# Editing a nanobody against an HPt domain protein

The starting design is a 118-residue nanobody facing an HPt domain-containing protein from Bacteroidota. All structures and binding effects here are computational predictions, not measurements.

Target: MVDRNNFRETYQIFDQDVIIEIINIYIDEYPEKLEKLARNIQERDLKSLRFNVHNLKGVLSNFSAPEAFEMIRNFEKMVVDLLEGNIQDLDETVFENQLSEIKTAVIKVGEELKTIKQEMEKGEFNFHPNG

Starting nanobody: QVQLVESGGGLVQAGGSLRLSCAASGSTLSDSDLGWYRQAPGKERELVAAIIPLAGKTYYADSVKGRFTISRDNAKNTVYLQMNSLKPEDTAVYYCAAVIHELFKSYWGQGTQVTVSS

Predicted complex (target, then binder):
Amino acid sequence: MVDRNNFRETYQIFDQDVIIEIINIYIDEYPEKLEKLARNIQERDLKSLRFNVHNLKGVLSNFSAPEAFEMIRNFEKMVVDLLEGNIQDLDETVFENQLSEIKTAVIKVGEELKTIKQEMEKGEFNFHPNG
Amino acid sequence: QVQLVESGGGLVQAGGSLRLSCAASGSTLSDSDLGWYRQAPGKERELVAAIIPLAGKTYYADSVKGRFTISRDNAKNTVYLQMNSLKPEDTAVYYCAAVIHELFKSYWGQGTQVTVSS
């Protein structure tokens, strides 16, 4: 999920402590963000769903995970299309299936970031690779 | 086409002030990680200041803390570096950098020269 080379390139301009801090924010916060999406779907609260999926997309965009980002972007487009009347009806099963895929991807990004964080703490992940 | 253009460099006496600007086109900076770097002759490029929106924080090199302030004006799509109490050791080419998260890519400006005379 996480493109390690892109992550290294993106964050080579920042101190390691800063990068560890943003990783901790993601790991600490994503479970509640996923729970909010599930609740918004259960309650059919599309306005809150749009807000919370947009928020998750914004947070995830920081971590060089284009596949996971695209899943969330596509889900957001679907919610927006429903709210704007561009799509009249969607099967609740489609929402549930897409949320399940997003949960799996978000968790996997979290596990990969934990690994990167551990490597950084051991001096094994170099943001300024030798040429 | 994301472009970053620095301005505001020049010659200033020690103890003086300058304000650098970095205007972006082709993308908005509102959610971007933003940084100012500098490179003095014969030295490696070093981070001076950064804004990290996810962390809700600004960051500074120890050598500039209390003298330099990074800020952003979203309406003008511009990031600033206010440089006060300038010293000869601040003499360098200053570069603006931005990470555009949704493009998974970082961008650099061309640089602006700052020269602090003693």

Numbering is sequential along each chain, not by antibody convention. In CDR2, binder Ile52 and Leu54 cover a hydrophobic target surface including Phe14, Val18, Ile22 and Phe63, while binder Lys57 and Tyr59 engage target Glu21. In CDR3, binder His101 hydrogen-bonds to target Asn62, and binder Phe104 rests on target Ser64, Ala65, Pro66 and Phe69. Framework Tyr37 and Trp108 meet target Ile13.

Each round edits the template, the best binder so far.

## Round 1

Problem: Would p.Leu34Val/p.Ala55Pro be predicted to mature affinity?

Solution: No, predicted affinity erodes. CDR1 position 34 has no steady target contact either way. Pro55 packs against target Ile25, but neighbouring binder Leu54 loses target Ile22, Ile25 and Asn62. Proline may distort CDR2.

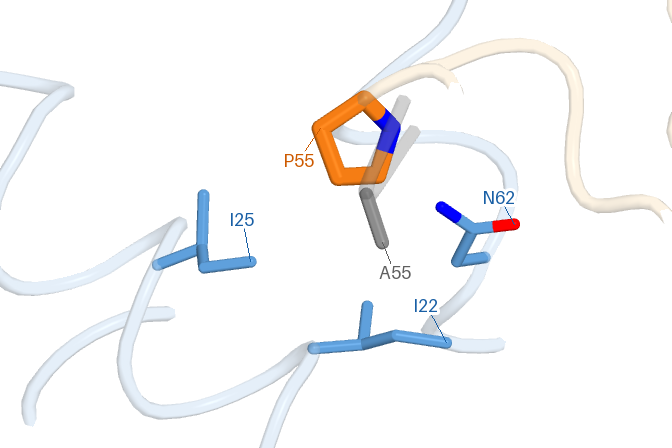
Edit p.Ala55Pro near target Ile22, Ile25 and Asn62, with the old side chain gray, the new orange and target residues blue. Throughout, dashed lines are the polar contacts of just the one model drawn; the description keeps to bonds found in a majority of the models.

## Round 2

Problem: What affinity change is expected for p.Ile52Glu/p.Tyr59Phe?

Solution: A large decrease, with no reliable pose. Glu52 would bring charge to hydrophobic target Phe14 and Val18, and Phe59 lacks the hydroxyl that bonds to target Glu21. Either could hurt.

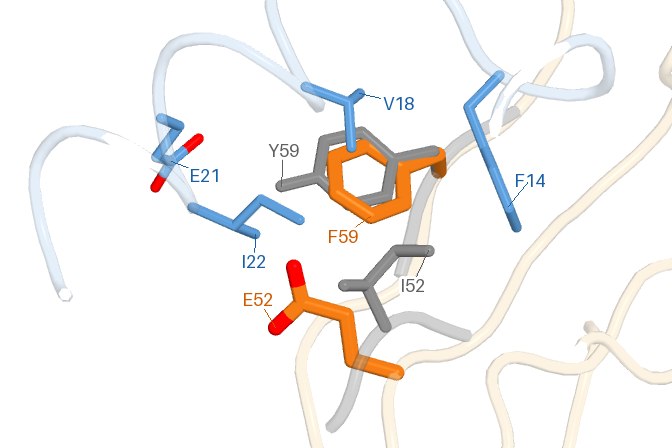
Edits p.Ile52Glu/p.Tyr59Phe overlaid on the template pose, near target Phe14, Val18, Glu21 and Ile22.

## Round 3

Problem: Does p.Tyr59Ile/p.Phe104Leu make the modelled binder stickier?

Solution: No, it is predicted to be less sticky. Ile59 still touches target Val18 but cannot hydrogen-bond to Glu21. Leu104 makes backbone bonds to target Asn6 and Thr10 but leaves the patch around Pro66.

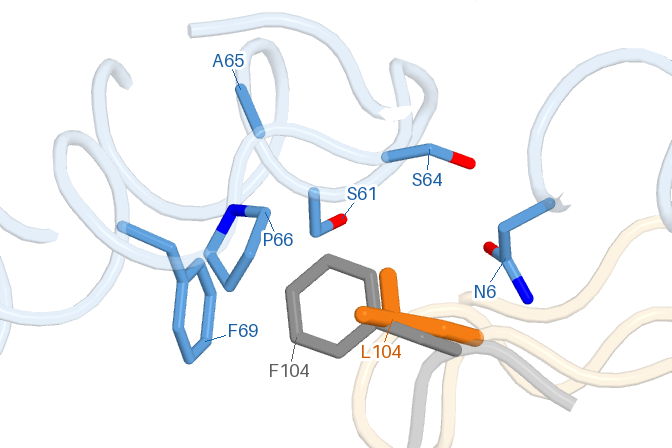
Edit p.Phe104Leu near target Asn6, Ser64, Pro66 and Phe69.

## Round 4

Problem: Does predicted binding survive p.Tyr59Asn/p.His101Lys intact?

Solution: No, it weakens sharply in the model. Short Asn59 trades target Val18 and Glu21 for Phe14 and the Ile13 backbone. Lys101 keeps the hydrogen bond to target Asn62, though with less packing.

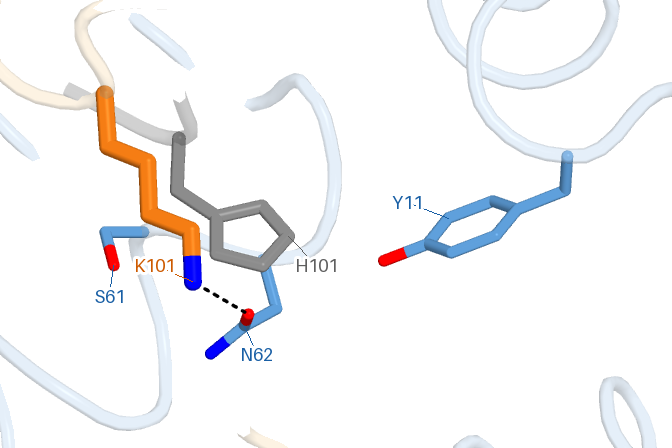
Edit p.His101Lys near target Tyr11, Ser61 and Asn62.

## Round 5

Problem: True or false: p.Leu54Pro/p.Tyr59Arg changes predicted binding very little.

Solution: False; predicted binding deteriorates greatly, leaving the pose uncertain. Proline lacks leucine's reach toward target Ile25, Val59 and Phe63, and Arg59 replaces the ring lying on target Val18.

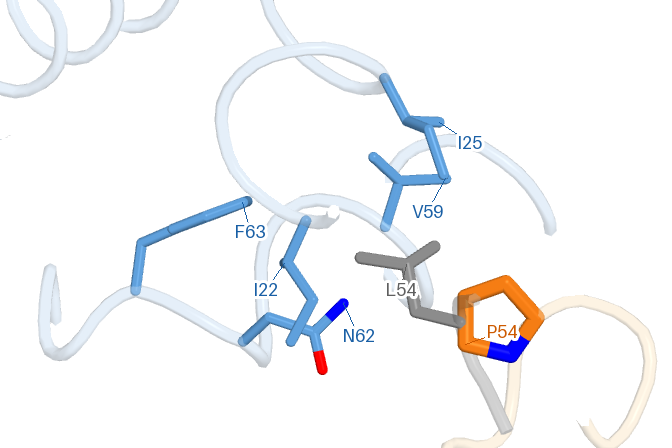
Edit p.Leu54Pro near target Ile22, Ile25, Val59 and Phe63.

## Round 6

Problem: Would p.Leu34Pro/p.Ala55Gly be expected to mature affinity?

Solution: No, predicted affinity erodes severely, and no convincing pose emerges. Binder Leu34 and Ala55 make little target contact, so the cause may be structural: proline can disrupt a strand, and glycine loosen a loop.

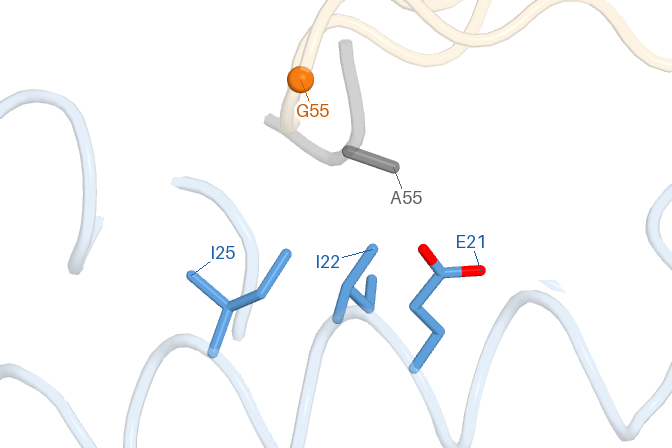
Edit p.Ala55Gly overlaid on the template pose, near target Glu21, Ile22 and Ile25.

## Round 7

Problem: What affinity change is expected for p.Leu54Phe/p.Tyr59Leu?

Solution: A decrease. Phe54 covers the same target residues as leucine. Leu59 keeps target Val18 but drops the Glu21 hydrogen bond, the likelier cost.

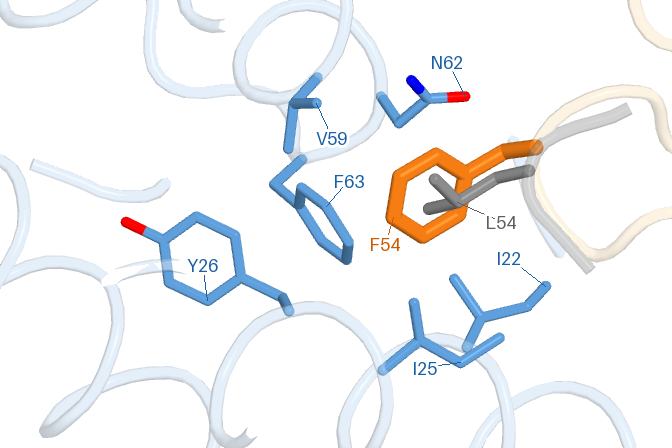
Edit p.Leu54Phe near target Ile22, Ile25, Val59 and Phe63.

## Round 8

Problem: Is p.Ile52Leu/p.Tyr59His predicted to make the binder stickier?

Solution: No, far less sticky in the model. Leu52 retains target Phe14 but loses Val18. His59 gives up target Val18 and Glu21, only brushing Asp15, and binder Trp108 leaves target Ile13.

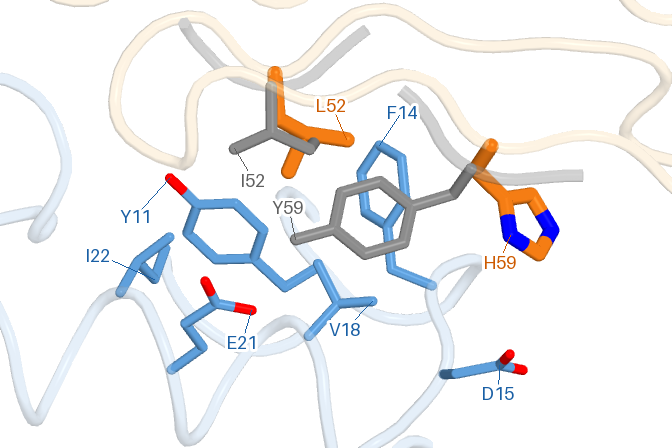
Edits p.Ile52Leu/p.Tyr59His near target Phe14, Asp15, Val18 and Glu21.

## Round 9

Problem: Does predicted binding survive p.Asp33Leu/p.Leu54Phe/p.Tyr59Trp/p.Phe104Thr intact?

Solution: Yes, predicted binding is about level, and the template stays. Phe54 keeps leucine's contacts, Trp59 has no steady partner, and Thr104 touches only target Asn6. However, the pose shifts: CDR1 Leu33 packs against target Tyr11, Phe14, Val18 and Ile22, and binder Tyr37 bonds to target Asp15. These gains may offset the losses.

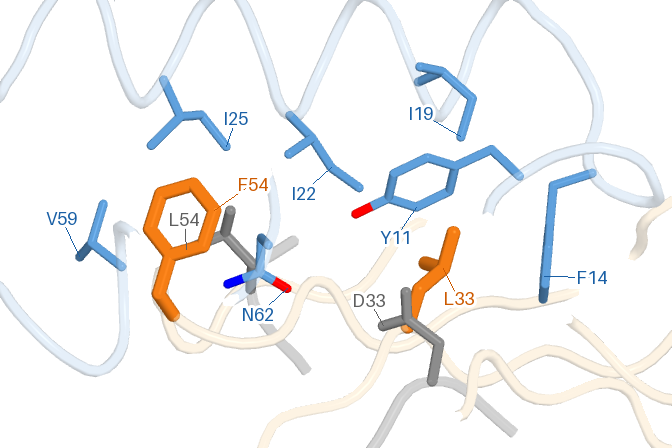
Edits p.Asp33Leu/p.Leu54Phe near target Tyr11, Phe14, Ile22 and Val59.

## Round 10

Problem: True or false: p.Leu34Ile/p.Lys57Leu/p.Tyr59Asn/p.Val99Tyr barely changes predicted binding.

Solution: False; predicted binding deteriorates steeply, without a dependable pose. The edits remove both binder side chains that bond to target Glu21, including the salt bridge, and add bulk near target Thr10. Their effects cannot be separated.

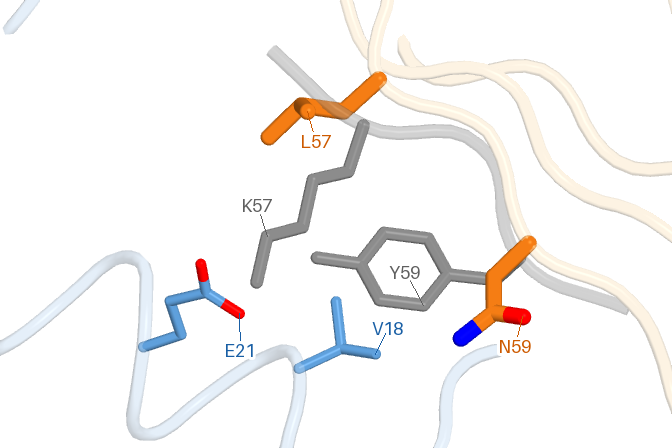
Edits p.Lys57Leu/p.Tyr59Asn overlaid on the template pose, near target Val18 and Glu21.

## Round 11

Problem: Would p.Asp33Leu/p.Leu54Thr/p.Glu102Leu/p.Phe104Met count as affinity-maturing in the model?

Solution: No, predicted affinity erodes heavily, and the pose is unresolved. Thr54 is small and polar for its hydrophobic site, and both CDR3 residues touching target Phe69 are replaced. Leu33 does not rescue this combination.

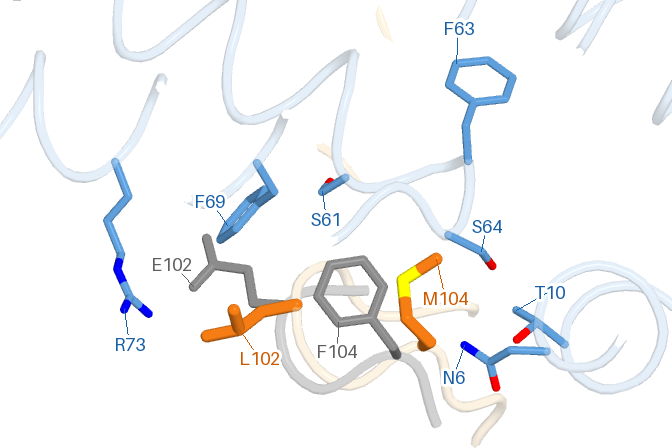
Edits p.Glu102Leu/p.Phe104Met near target Asn6, Ser64, Phe69 and Arg73.

## Round 12

Problem: What affinity change is expected for p.Leu34Val/p.Ser106Leu?

Solution: An increase, and this becomes the template. In CDR3, Ser106 only grazes target Glu9, whereas Leu106 packs against target Gln12 and Ile13. That added nonpolar cover probably explains the gain, since binder Val34 still has no steady contact.

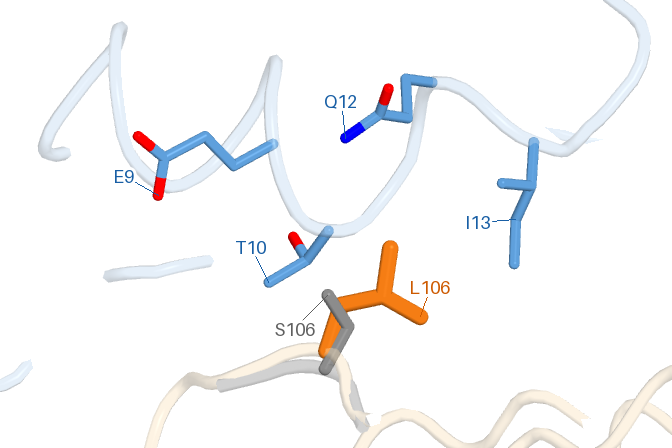
Edit p.Ser106Leu near target Glu9, Gln12 and Ile13.

## Round 13

Problem: Does p.Tyr59Phe/p.Phe104Ala make the modelled binder stickier?

Solution: No, it is predicted to be much less sticky. Phe59 keeps target Val18 but loses the Glu21 bond. Ala104 is too short for the target's Pro66 patch and merely skims Asn6 and Thr10.

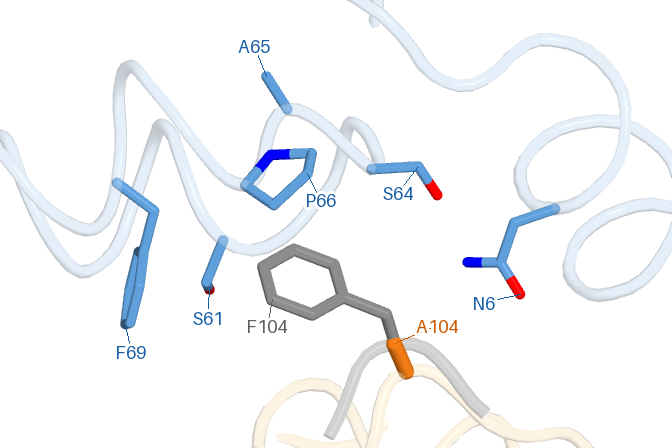
Edit p.Phe104Ala near target Asn6, Ser64, Pro66 and Phe69.

## Round 14

Problem: Does predicted binding survive p.Glu102Arg/p.Phe104Ala intact?

Solution: No, it weakens in the model. Arg102 loses target Phe69, and Ala104 again vacates its patch. The drop is milder than in round 13, consistent with binder Tyr59 mattering, though position 102 also differs.

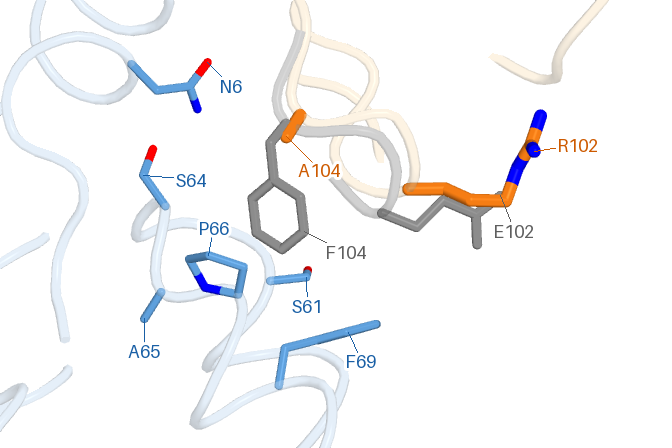
Edits p.Glu102Arg/p.Phe104Ala near target Ser64, Ala65, Pro66 and Phe69.

## Round 15

Problem: True or false: p.Ile52Val/p.Val99Ile changes predicted binding very little.

Solution: False; predicted binding improves, giving a new template. Val52 keeps target Phe14, which binder Ala50 now also touches. Ile99, one carbon larger, extends from target Thr10 to Tyr11 and Ile13, plausibly filling spare room.

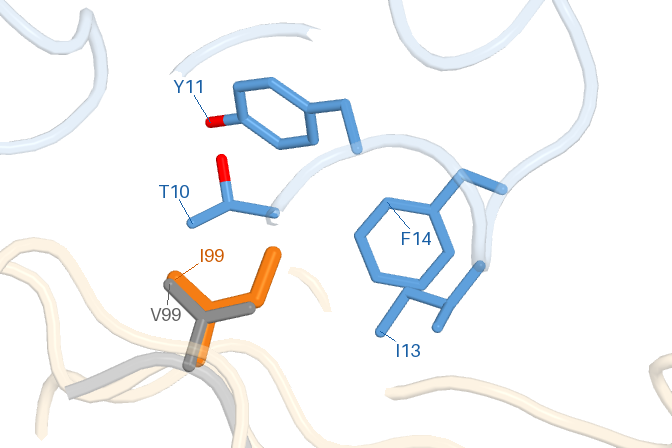
Edit p.Val99Ile near target Thr10, Tyr11, Ile13 and Phe14.

## Round 16

Problem: Would p.Asp33Phe/p.Val52Ile be predicted to mature affinity?

Solution: No, predicted affinity erodes sharply. Phe33 touches target Phe14, as aspartate does, while Ile52 moves from Phe14 to Ile22. The pose shifts, breaking the hydrogen bonds from binder Tyr37 and Tyr59. Earlier templates tolerate Ile52, so crowding by Phe33 is a reasonable suspect.

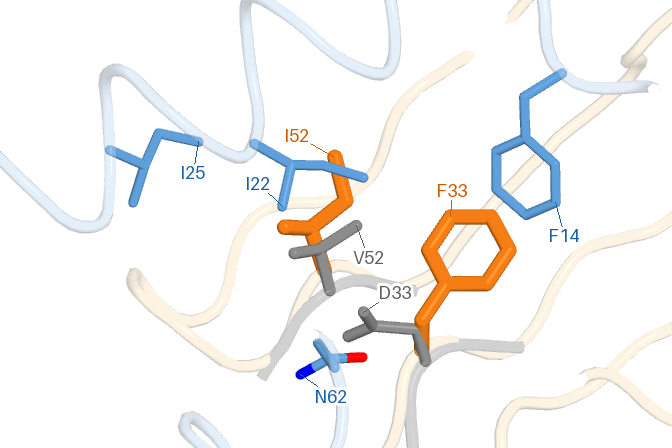
Edits p.Asp33Phe/p.Val52Ile near target Phe14 and Ile22, with the old binder overlaid on the new pose.

## Round 17

Problem: What affinity change is expected for p.Leu54Phe/p.His101Trp?

Solution: A large decrease. Phe54 adds target Tyr26, and Trp101 reaches target His54, Lys57 and Gly58 while switching its hydrogen bond from Asn62 to Ser61. Losing Asn62 may matter, but these broader contacts do not readily explain the fall.

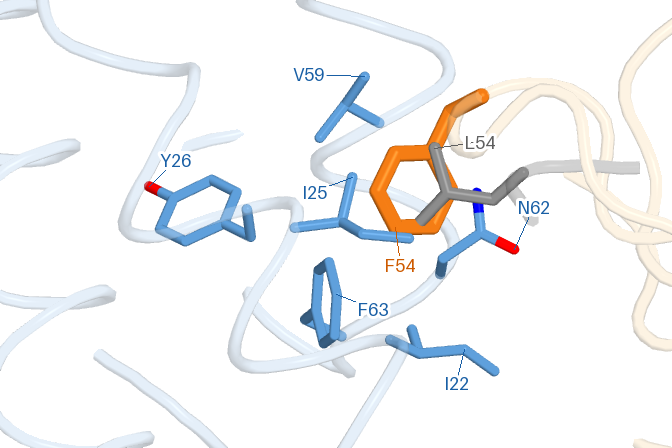
Edit p.Leu54Phe near target Ile25, Tyr26, Val59 and Asn62.

## Round 18

Problem: Is p.Ser32Ala/p.Ala50Thr/p.Pro53Val/p.Ala55Val predicted to make the binder stickier?

Solution: Yes, stickier in the model, and all four edits are kept. Val55 packs against target Glu21, Ile22 and Ile25, which alanine scarcely reaches. Thr50 keeps target Phe14; Ala32 and Val53 have no steady contact. Binder Val52 gains target Val18 and Ile22 as binder Leu54 releases Ile22. CDR2 seems to fit more snugly, though no edit is tested alone.

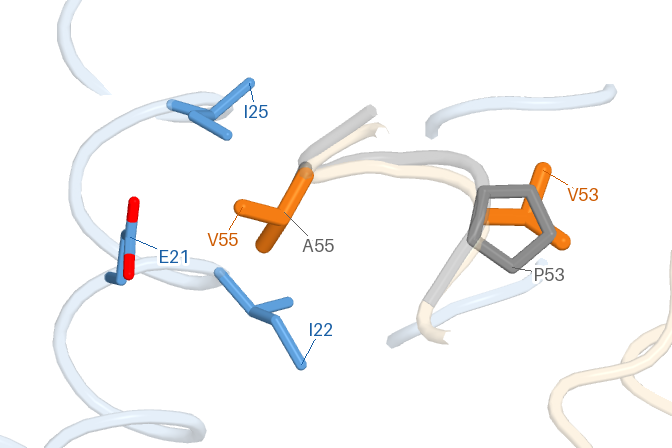
Edits p.Pro53Val/p.Ala55Val with target Glu21, Ile22 and Ile25.

## The final design

The best design carries the edits from rounds 12, 15 and 18. It is predicted to bind far better than the start, with a confidently modelled interface.

Final nanobody: QVQLVESGGGLVQAGGSLRLSCAASGSTLSDADVGWYRQAPGKERELVATIVVLVGKTYYADSVKGRFTISRDNAKNTVYLQMNSLKPEDTAVYYCAAIIHELFKLYWGQGTQVTVSS

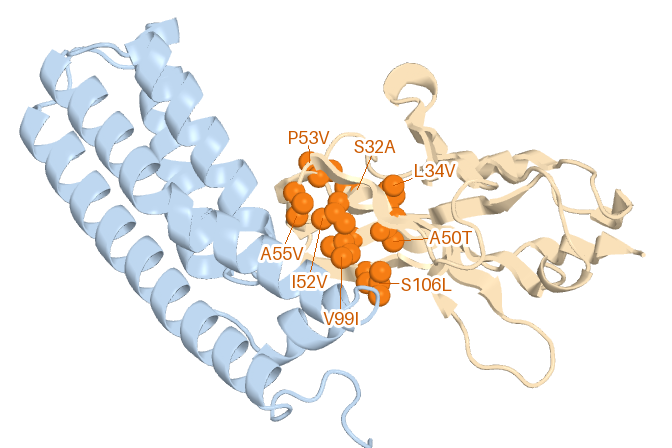
The final complex, target pale blue and binder pale orange, with side chains that differ from the start as orange spheres.

## What this target wants

The predictions favor modest aliphatic side chains on the target's hydrophobic surface: binder Val52, Leu54 and Val55 over the region spanning target Phe14, Val18, Ile22, Ile25 and Phe63, with binder Ile99 and Leu106 joining Tyr37 and Trp108 around target Ile13.

They also favor keeping binder Lys57 and Tyr59 for their salt bridge and hydrogen bond to target Glu21, binder His101 against target Asn62, and aromatic binder Phe104 on the target's Pro66 patch. Replacing Tyr59 or Phe104 breaks even only once, in a shifted pose.

Because edits come in groups, the cautions are tentative: avoid charge at binder position 52, new prolines at 34, 54 or 55, glycine at 55, and bulky aromatics at 33, 99 or 101.